# Mutations in a minibinder against ribosomal protein uL18

The target was the bacterial large ribosomal subunit protein uL18.

Target sequence: MPSQKVQAKNRRHQRSIGRMHGTVDKPRLVIYRSNTAMYAQLIDDNTGKALAAASDMKMKSGTKMEKAKNVGTDLAKKALEAKITTCVFDRNGLKYHGRVKAVAEGAREGGLKF

Starting binder: SERERIRSRFIDLMFHHYLEPGQALPRDRRRGTFTLYRADEQGRRVKVREWDIAAMARFVARVEAALRQ

Structure prediction before any mutation:
């Protein structure tokens, strides 16, 4: 059986995961990072639909940091066109720095509130 | 690491070759797993599918093989 310390860690992890829930009115902004691209989505967790999405796959110029900020700005533009102004930010276990922070800052500059 | 490479490729292939337009990426719940959710008829969130690292590797292999054809 797992130790008491391990069991406590698992309970904390499960509670953290369950707290981030997006709706159509206040969707979940989630970031996925791969070796080739940065992806961001605004998700309605009730339906499993992405209400808006952006990535840096087709961006030809700029540093990785500049591209990440533009992903955030692009996502916010699409959100506002869909009349979405607020969201809950889901770091998805990633640290809030570097490209993850850049996406969040771009989204805020583009008009999303969170 | 090989885990990070598989996970990275899984994300790319999931986004570009598996999900339908407007569908959310599976939720990254913990390091090494992804979980797909949808709403049931009562609006409750249910797990549809889950991938651990071995399942991701099999998915990556299957999709890459299909793309070569």
């Amino acid at each position: 059986m797992p130790s008491q310390k391990v069991q406590a860690k698992n309970r904390r992890h499960q509670r953290s995961i369950g707290r981030m829930h997006g709706t159509v009115d206040k969707p979940r902004l989630v970031i996925y990072r791969s070796n080739t691209a940065m992806y961001a989505q605004l998700i309605d967790d009730n339906t499993g639909k992405a209400l808006a999405a952006a990535s840096d796959m087709k961006m030809k110029s700029g540093t990785k940091m500049e591209k990440a900020k533009n992903v955030g700005t692009d996502l916010a533009k699409k959100a506002l066109e869909a009349k979405i102004t607020t969201c809950v930010f889901d770091r998805n276990g990633l640290k809030y720095h570097g490209r993850v922070k850049a996406v969040a800052e771009g989204a805020r500059e583009g008009g999303l509130k969170f | 690491s090989e885990r990070e490479r598989i996970r990275s490729r899984f994300i790319d292939l999931m986004f570009h070759h598996y999900l339908e337009p407007g569908q959310a990426l599976p939720r990254d719940r913990r390091r090494g797993t992804f979980t797909l959710y949808r709403a049931d008829e009562q609006g409750r969130r249910v797990k549809v599918r889950e991938w651990d690292i071995a399942a991701m590797a099999r998915f990556v292999a299957r999709v890459e093989a299909a793309l070569r054809q």

All structures and binding outcomes described here were predicted by computer rather than measured.

## Glycine 22 to serine, leucine 25 to glutamate

The binder's loop residue Gly22 paired its backbone with target Ala50, while Leu25, in the first strand, lay against target Tyr32 and Gln41. In the model, mutating both left the binder far worse at binding than the starting design, which was retained. No reliable complex emerged. Burying glutamate's charge may have been costly, but the serine could also have contributed.

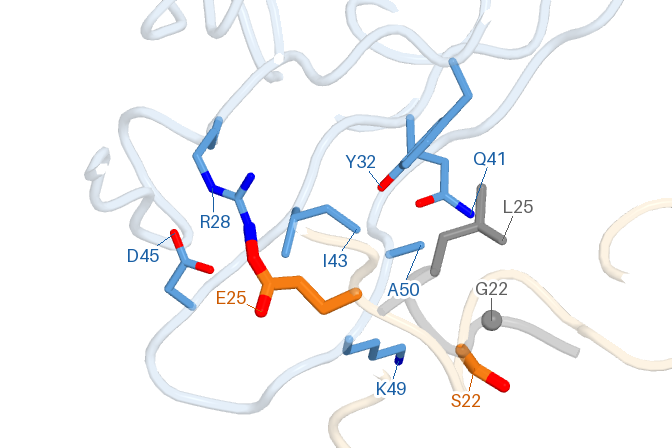
Glycine 22 to serine and leucine 25 to glutamate (old side chains gray, new orange), with target Tyr32, Gln41 and Ala50 in blue. Dashes in these pictures mark polar contacts in a single prediction; the text follows the consensus of the predictions, so the two can differ.

## Aspartate 12 to leucine

Asp12, in the binder's first helix, hydrogen-bonded to target Ser34, Thr36 and Tyr39. The leucine variant was predicted to lose much of its affinity and was discarded. It found no dependable placement, probably because a hydrocarbon side chain cannot accept hydrogen bonds from these hydroxyl groups.

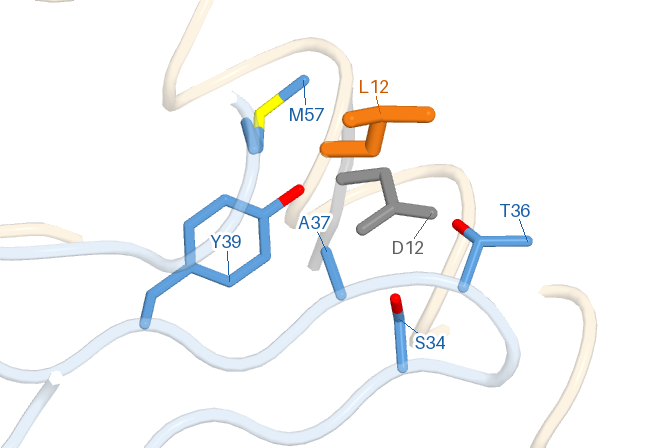
Aspartate 12 to leucine, beside target Ser34, Thr36 and Tyr39.

## Aspartate 12 to glycine

Glycine removed the binder side chain facing those same hydroxyls. In silico, affinity fell sharply, and the starting design stood. Again no clear binding mode appeared. Since both a bulky and a minimal replacement failed, the missing carboxylate was the likely cause.

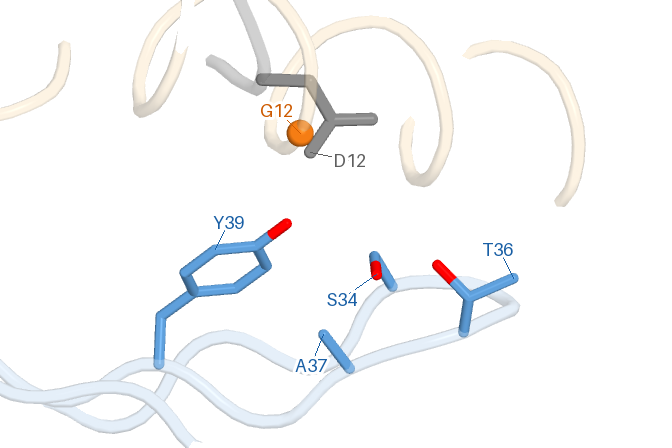
Aspartate 12 to glycine, beside target Ser34, Thr36 and Tyr39.

## Histidine 16 to phenylalanine, leucine 25 to valine

The binder's helical His16 hydrogen-bonded to target Tyr39 and touched Met57; binder Leu25 met target Tyr32 and Gln41. Relative to the starting design, predicted binding deteriorated, and neither mutation was kept. Both new residues preserved the packing, although phenylalanine lacked the hydrogen bond, and binder Phe15 gained contacts. These changes did not clearly explain the decline.

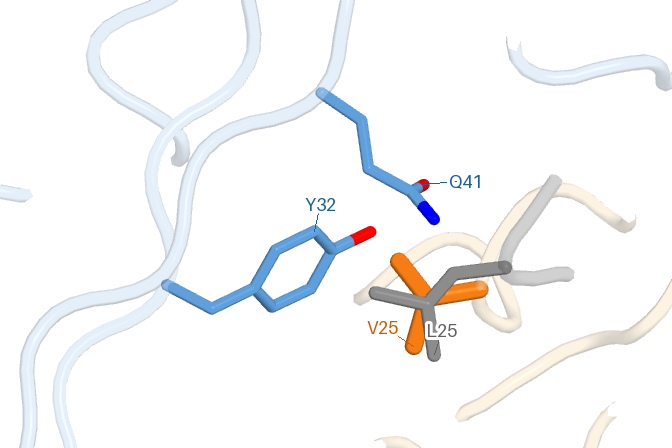
Leucine 25 to valine, with target Tyr32 and Gln41.

## Arginine 45 to histidine

Arg45, in the binder's third strand, only grazed target His21 and Asp45. The histidine variant was predicted to bind more tightly and became the best design so far.

The binder shifted, settling His45 against target Thr47 and Gly48. Its Phe15 gained contact with target Tyr32 and Gln41, and its Ala24 with target Ala50, while some other contacts lapsed. The benefit may have come from this repositioning as much as from histidine itself.

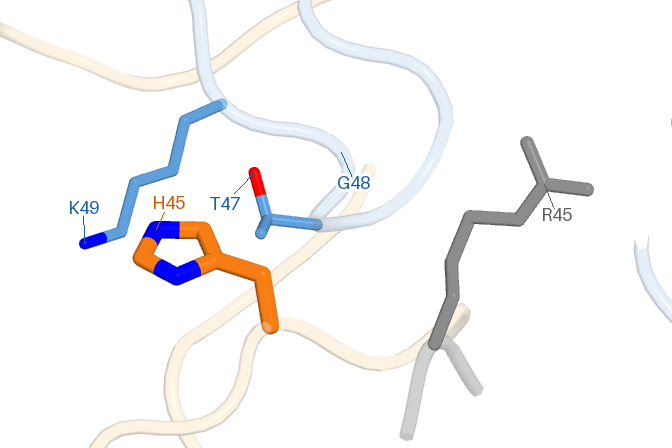
Arginine 45 to histidine near target Thr47, Gly48 and Lys49, with the old binder laid onto the new pose.

## Arginine 27 to histidine, histidine 45 to arginine

In the shifted binder, first-strand Arg27 merely brushed target Leu94, and His45 rested on target Thr47 and Gly48. When both mutations were modeled, the complex was stabilized, and this variant became the best design so far.

His27 hydrogen-bonded to target Asn92. The restored binder Arg45 now formed a salt bridge with target Asp45 and paired its backbone with target Asn46. Better polar pairing at either site could have accounted for the gain.

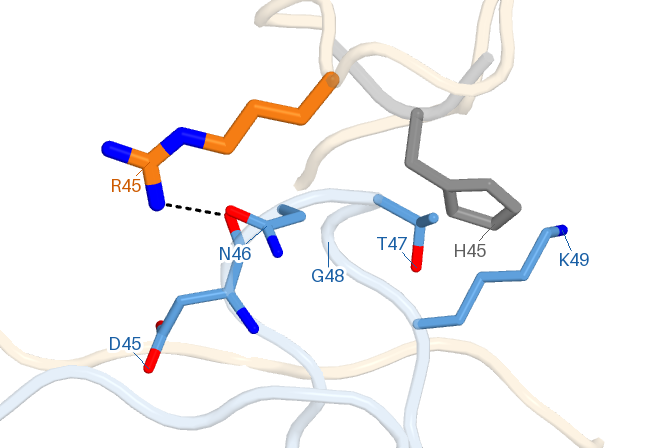
Histidine 45 to arginine, beside target Asp45, Asn46 and Thr47.

## Alanine 39 to tyrosine, arginine 45 to methionine

Ala39, in the binder's second strand, scarcely reached target Thr47 and Lys49, while binder Arg45 engaged the target's Asp45 loop. In the model, the mutations left the binder far worse at binding and were dropped.

The binder moved, with its new tyrosine occupying that loop and its methionine lying against target Asn10, His13 and Gln14. These contacts apparently could not replace the salt bridge and the packing of binder Ala24 against target Lys49 and Ala50.

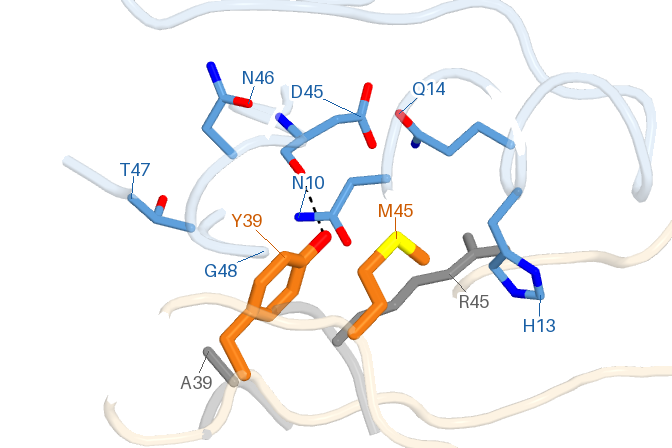
Alanine 39 to tyrosine and arginine 45 to methionine near target Asn10, His13, Asp45 and Thr47, with the old binder laid onto the new pose.

## Alanine 24 to glutamate, arginine 44 to glutamine

The binder's first-strand Ala24 nestled against target Ile43, Lys49 and Ala50, whereas its third-strand Arg44 hardly met target Asn46. The variant was predicted to suffer a large loss of affinity and was rejected.

Glu24 formed a salt bridge with target Arg28 but approached the like charge of target Asp45; Gln44 touched target Val6 and Lys9. Backbone hydrogen bonds from binder Leu25 and Arg45 to target Gln41 and Asn46 disappeared, suggesting that the larger residue at 24 disturbed the fit.

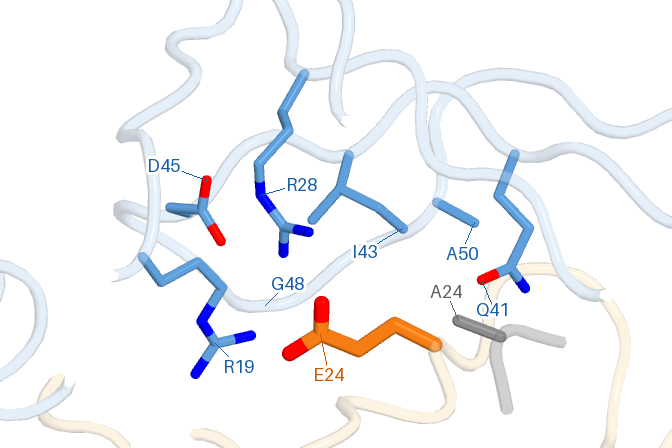
Alanine 24 to glutamate, among target Arg28, Ile43 and Asp45.

## Alanine 24 to tyrosine

Here binder Ala24, beside target Ile43, was mutated alone. Computed affinity dropped steeply, so alanine stayed. Tyr24 touched target Ile43 and Gly48, but binder Leu25 again lost its bond to target Gln41, as did binder His27 to target Asn92. Because tyrosine is uncharged, bulk was the likeliest problem shared with glutamate.

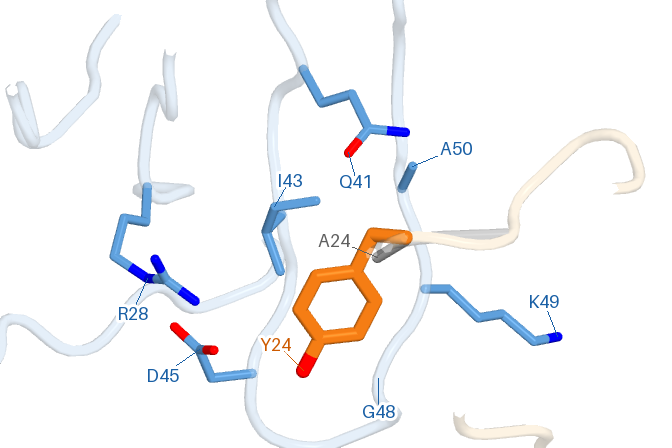
Alanine 24 to tyrosine, among target Gln41, Ile43 and Gly48.

## Histidine 16 to methionine, arginine 30 to tryptophan

Binder His16 contacted target Tyr39 and Met57, while the binder's loop residue Arg30 had no lasting partner. Predicted binding persisted essentially unchanged, and the mutations were not adopted. Met16 only skimmed histidine's partners and Trp30 found none, implying that the histidine's hydrogen bond was dispensable.

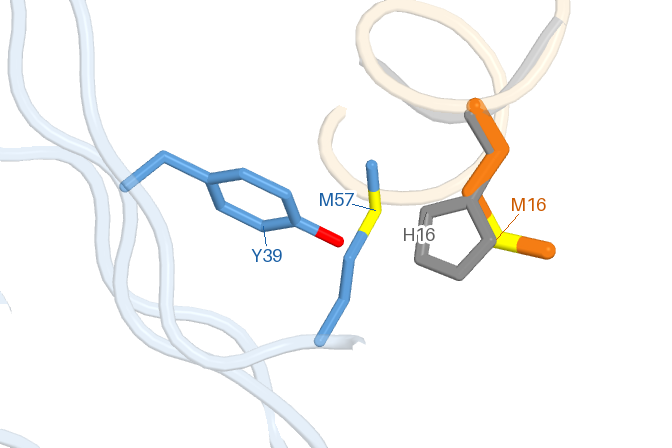
Histidine 16 to methionine, with target Tyr39 and Met57.

## Glycine 22 to glutamate, proline 26 to valine

Binder Gly22 bonded through its backbone to target Ala50, and first-strand Pro26 lightly touched target Arg28, Tyr32 and Ile43. The variant was predicted to bind more tightly and became the best design so far.

Glu22 kept the backbone bond and added a salt bridge to target Lys49. Val26 made little contact, but neighboring His27 gained packing and a backbone hydrogen bond with target Tyr32, while binder Arg45 lost its salt bridge. The new charge pair, a backbone freed from proline's ring, or both may have helped.

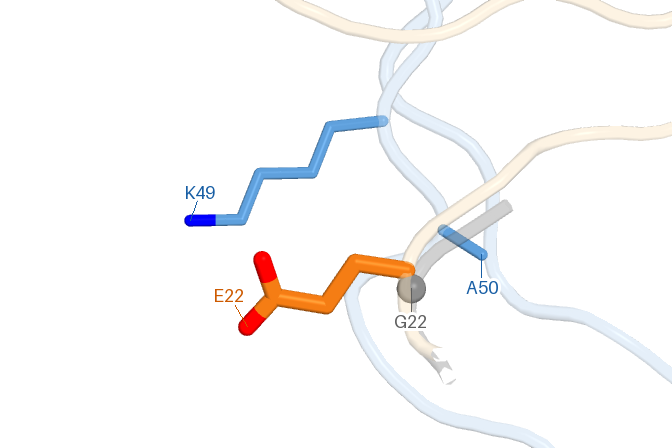
Glycine 22 to glutamate, with target Lys49 and Ala50.

## Phenylalanine 15 to tyrosine, leucine 25 to phenylalanine

The binder's helical Phe15 lay against target Tyr32, Tyr39 and Gln41, and its Leu25 shared Tyr32. When these mutations were modeled, the complex was destabilized, and they were set aside.

Phe25 kept leucine's contacts, but Tyr15 lost target Gln41, and binder His16 parted from target Tyr39. The enlarged side chains may have fitted this shared surface less well, although neither was tested alone.

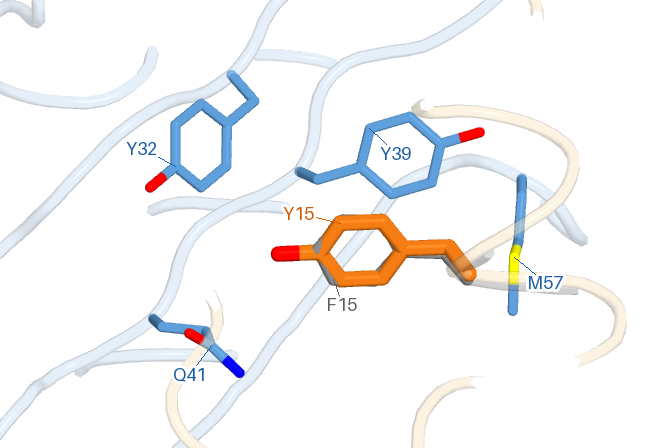
Phenylalanine 15 to tyrosine, with target Tyr32, Tyr39 and Gln41.

## Phenylalanine 15 to leucine, valine 26 to tyrosine

Binder Phe15 spanned the target's tyrosines and Gln41, while binder Val26 grazed target Arg28, Tyr32 and Asp45. In the model, this pair left the binder worse at binding and was not kept.

Tyr26 touched target Ile43 and hydrogen-bonded to Asp45. However, Leu15 missed target Gln41, and binder Ile11 and His16 lost target Tyr32 and Tyr39, respectively. Looser helix packing plausibly outweighed the additions.

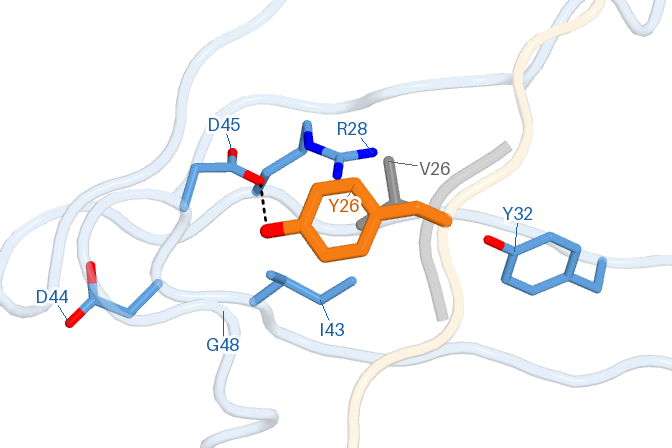
Valine 26 to tyrosine, near target Arg28, Tyr32, Ile43 and Asp45.

## Glutamine 23 to valine

Gln23, in the binder's first strand, hydrogen-bonded through its backbone to target Gln41. The valine variant was predicted to keep about the same affinity and was not carried forward. The bond survived, suggesting that the side chain mattered little.

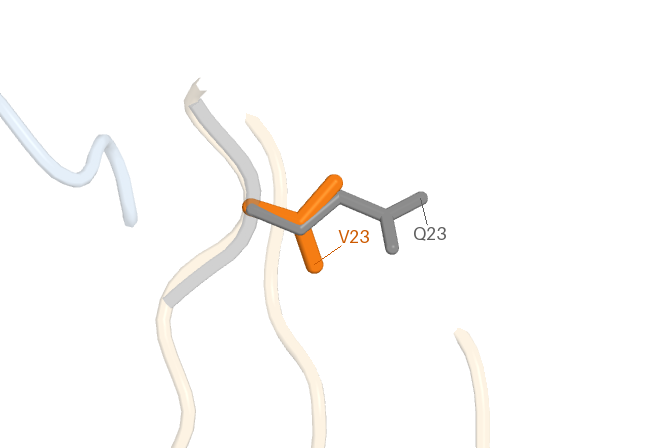
Glutamine 23 to valine, with no target residue close enough to be drawn.

## Phenylalanine 15 to glycine, arginine 45 to methionine

Binder Phe15 covered target Tyr32, Tyr39 and Gln41; binder Arg45 bonded to the backbone of target Asp45 and touched Thr47 and Gly48. In silico, the mutations greatly lowered affinity and were discarded. No credible complex was obtained, perhaps because aromatic packing and a polar loop contact were removed together.

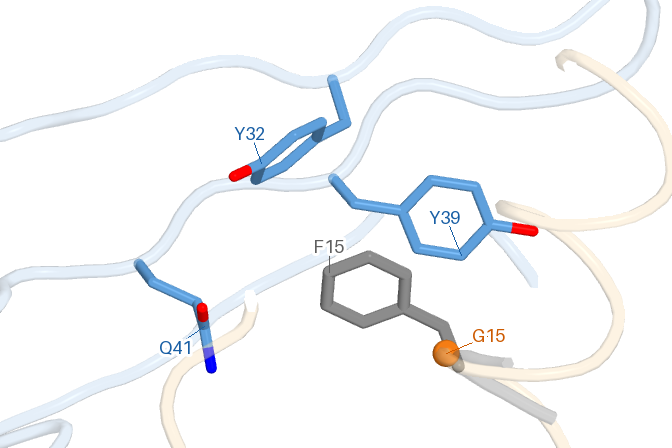
Phenylalanine 15 to glycine near target Tyr32, Tyr39 and Gln41, with the variant laid onto the earlier design's pose.

## Histidine 16 to glutamine, histidine 27 to arginine

Binder His16 bonded to target Tyr39, while binder His27 engaged target Tyr32 and Asn92. Predicted binding remained about level with the best design so far, which was retained. Gln16 preserved the hydrogen bond, whereas Arg27 kept only the backbone bond to target Tyr32. Neither histidine seemed essential in this setting.

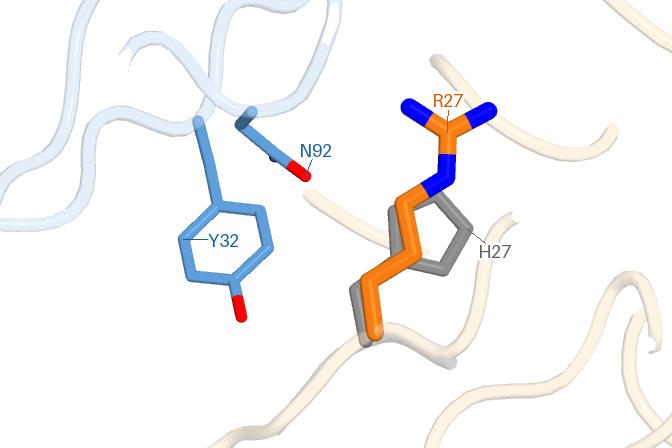
Histidine 27 to arginine, with target Tyr32 and Asn92.

## Isoleucine 11 to tyrosine, arginine 44 to tyrosine

The binder's helical Ile11 rested on target Tyr32 and Tyr39, and its Arg44 brushed target Thr47. The variant was practically indistinguishable in predicted binding and was not adopted.

Tyr44 stayed peripheral, while Tyr11 additionally reached target Arg33 and Ser34 and hydrogen-bonded to Asn92. Binder His27 lost contacts with target Tyr32 and Asn92, so gains and losses may have canceled.

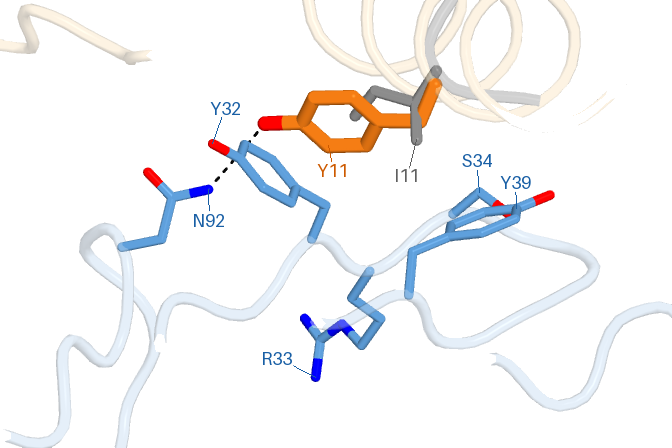
Isoleucine 11 to tyrosine, among target Tyr32, Arg33, Ser34, Tyr39 and Asn92.

## Arginine 38 to serine, alanine 39 to tryptophan

On the binder's second strand, Arg38 skimmed target Thr47 and Gly48, and Ala39 sat against Thr47. With both mutated, the modeled complex was destabilized, and the variant was dropped.

Ser38 made little contact. Trp39 bonded to the backbone of target Thr47 and leaned on Lys49, which lost its salt bridge with binder Glu22. The large ring may have displaced that interaction.

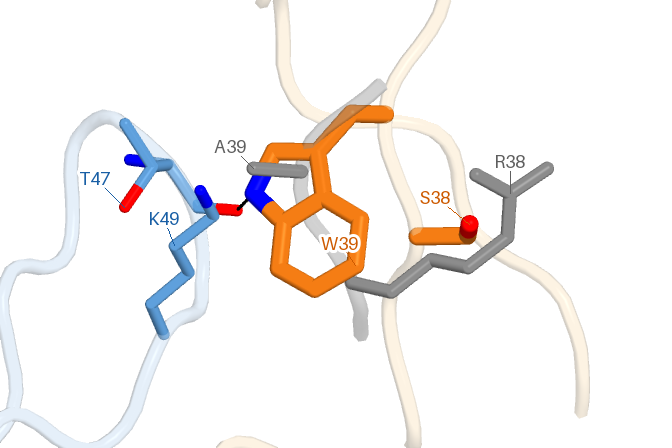
Arginine 38 to serine and alanine 39 to tryptophan near target Thr47 and Lys49, with the old binder laid onto the new pose.

## Phenylalanine 15 to lysine, arginine 29 to leucine

Binder Phe15 met target Tyr32, Tyr39 and Gln41, and the binder's loop residue Arg29 touched target Asn92 and Gly93. In the model, the mutations left the binder far worse at binding and were rejected.

Lys15 retained the tyrosines but lost target Gln41, Leu29 lost target Gly93, and binder Ile11 left target Tyr32. A flexible, charged chain was probably a poor substitute for the phenyl ring, though its effect was not isolated.

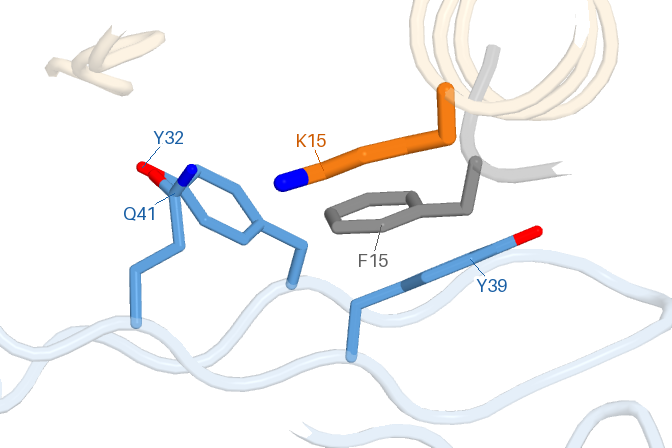
Phenylalanine 15 to lysine, with target Tyr32, Tyr39 and Gln41.

## The final design and what the predictions favored

The best design overall carried glycine 22 to glutamate, proline 26 to valine and arginine 27 to histidine, with position 45 back at arginine. It was predicted to bind far better than the starting design.

Final binder: SERERIRSRFIDLMFHHYLEPEQALVHDRRRGTFTLYRADEQGRRVKVREWDIAAMARFVARVEAALRQ

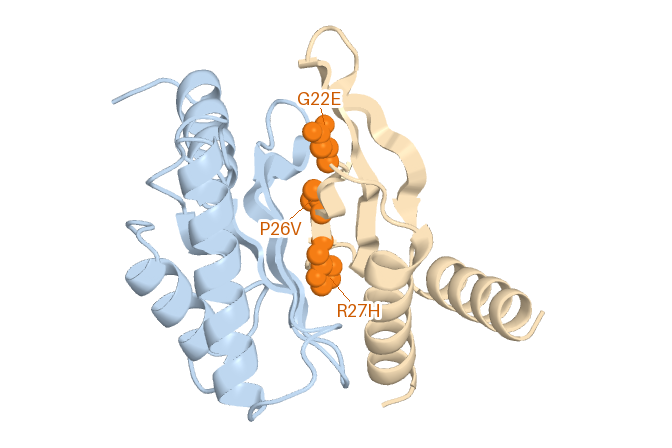
The final complex, with the target pale blue, the binder pale orange and the side chains that differ from the start as orange spheres.

On the binder's helix, the predictions favored aspartate at 12 for the hydroxyls of target Ser34, Thr36 and Tyr39, and phenylalanine at 15 across target Tyr32, Tyr39 and Gln41. Every variant replacing that phenylalanine fared worse, although each carried a second mutation. Binder positions 11 and 16 were more tolerant.

Along the binder's first strand, they favored backbone hydrogen bonds to target Tyr32 and Gln41, a small alanine at 24 against target Ile43 and, less certainly, leucine at 25. Around this core, the preferred design offered glutamate at 22 to target Lys49, valine at 26, histidine at 27 to target Asn92 and arginine at 45 to the target's Asp45 loop, though their individual contributions remained unresolved.

The predictions argued against removing the binder's carboxylate at 12 or phenyl ring at 15, enlarging 24 and, on paired evidence, placing large rings at 39 or methionine at 45. New contacts often brought no benefit when established ones were lost along the way.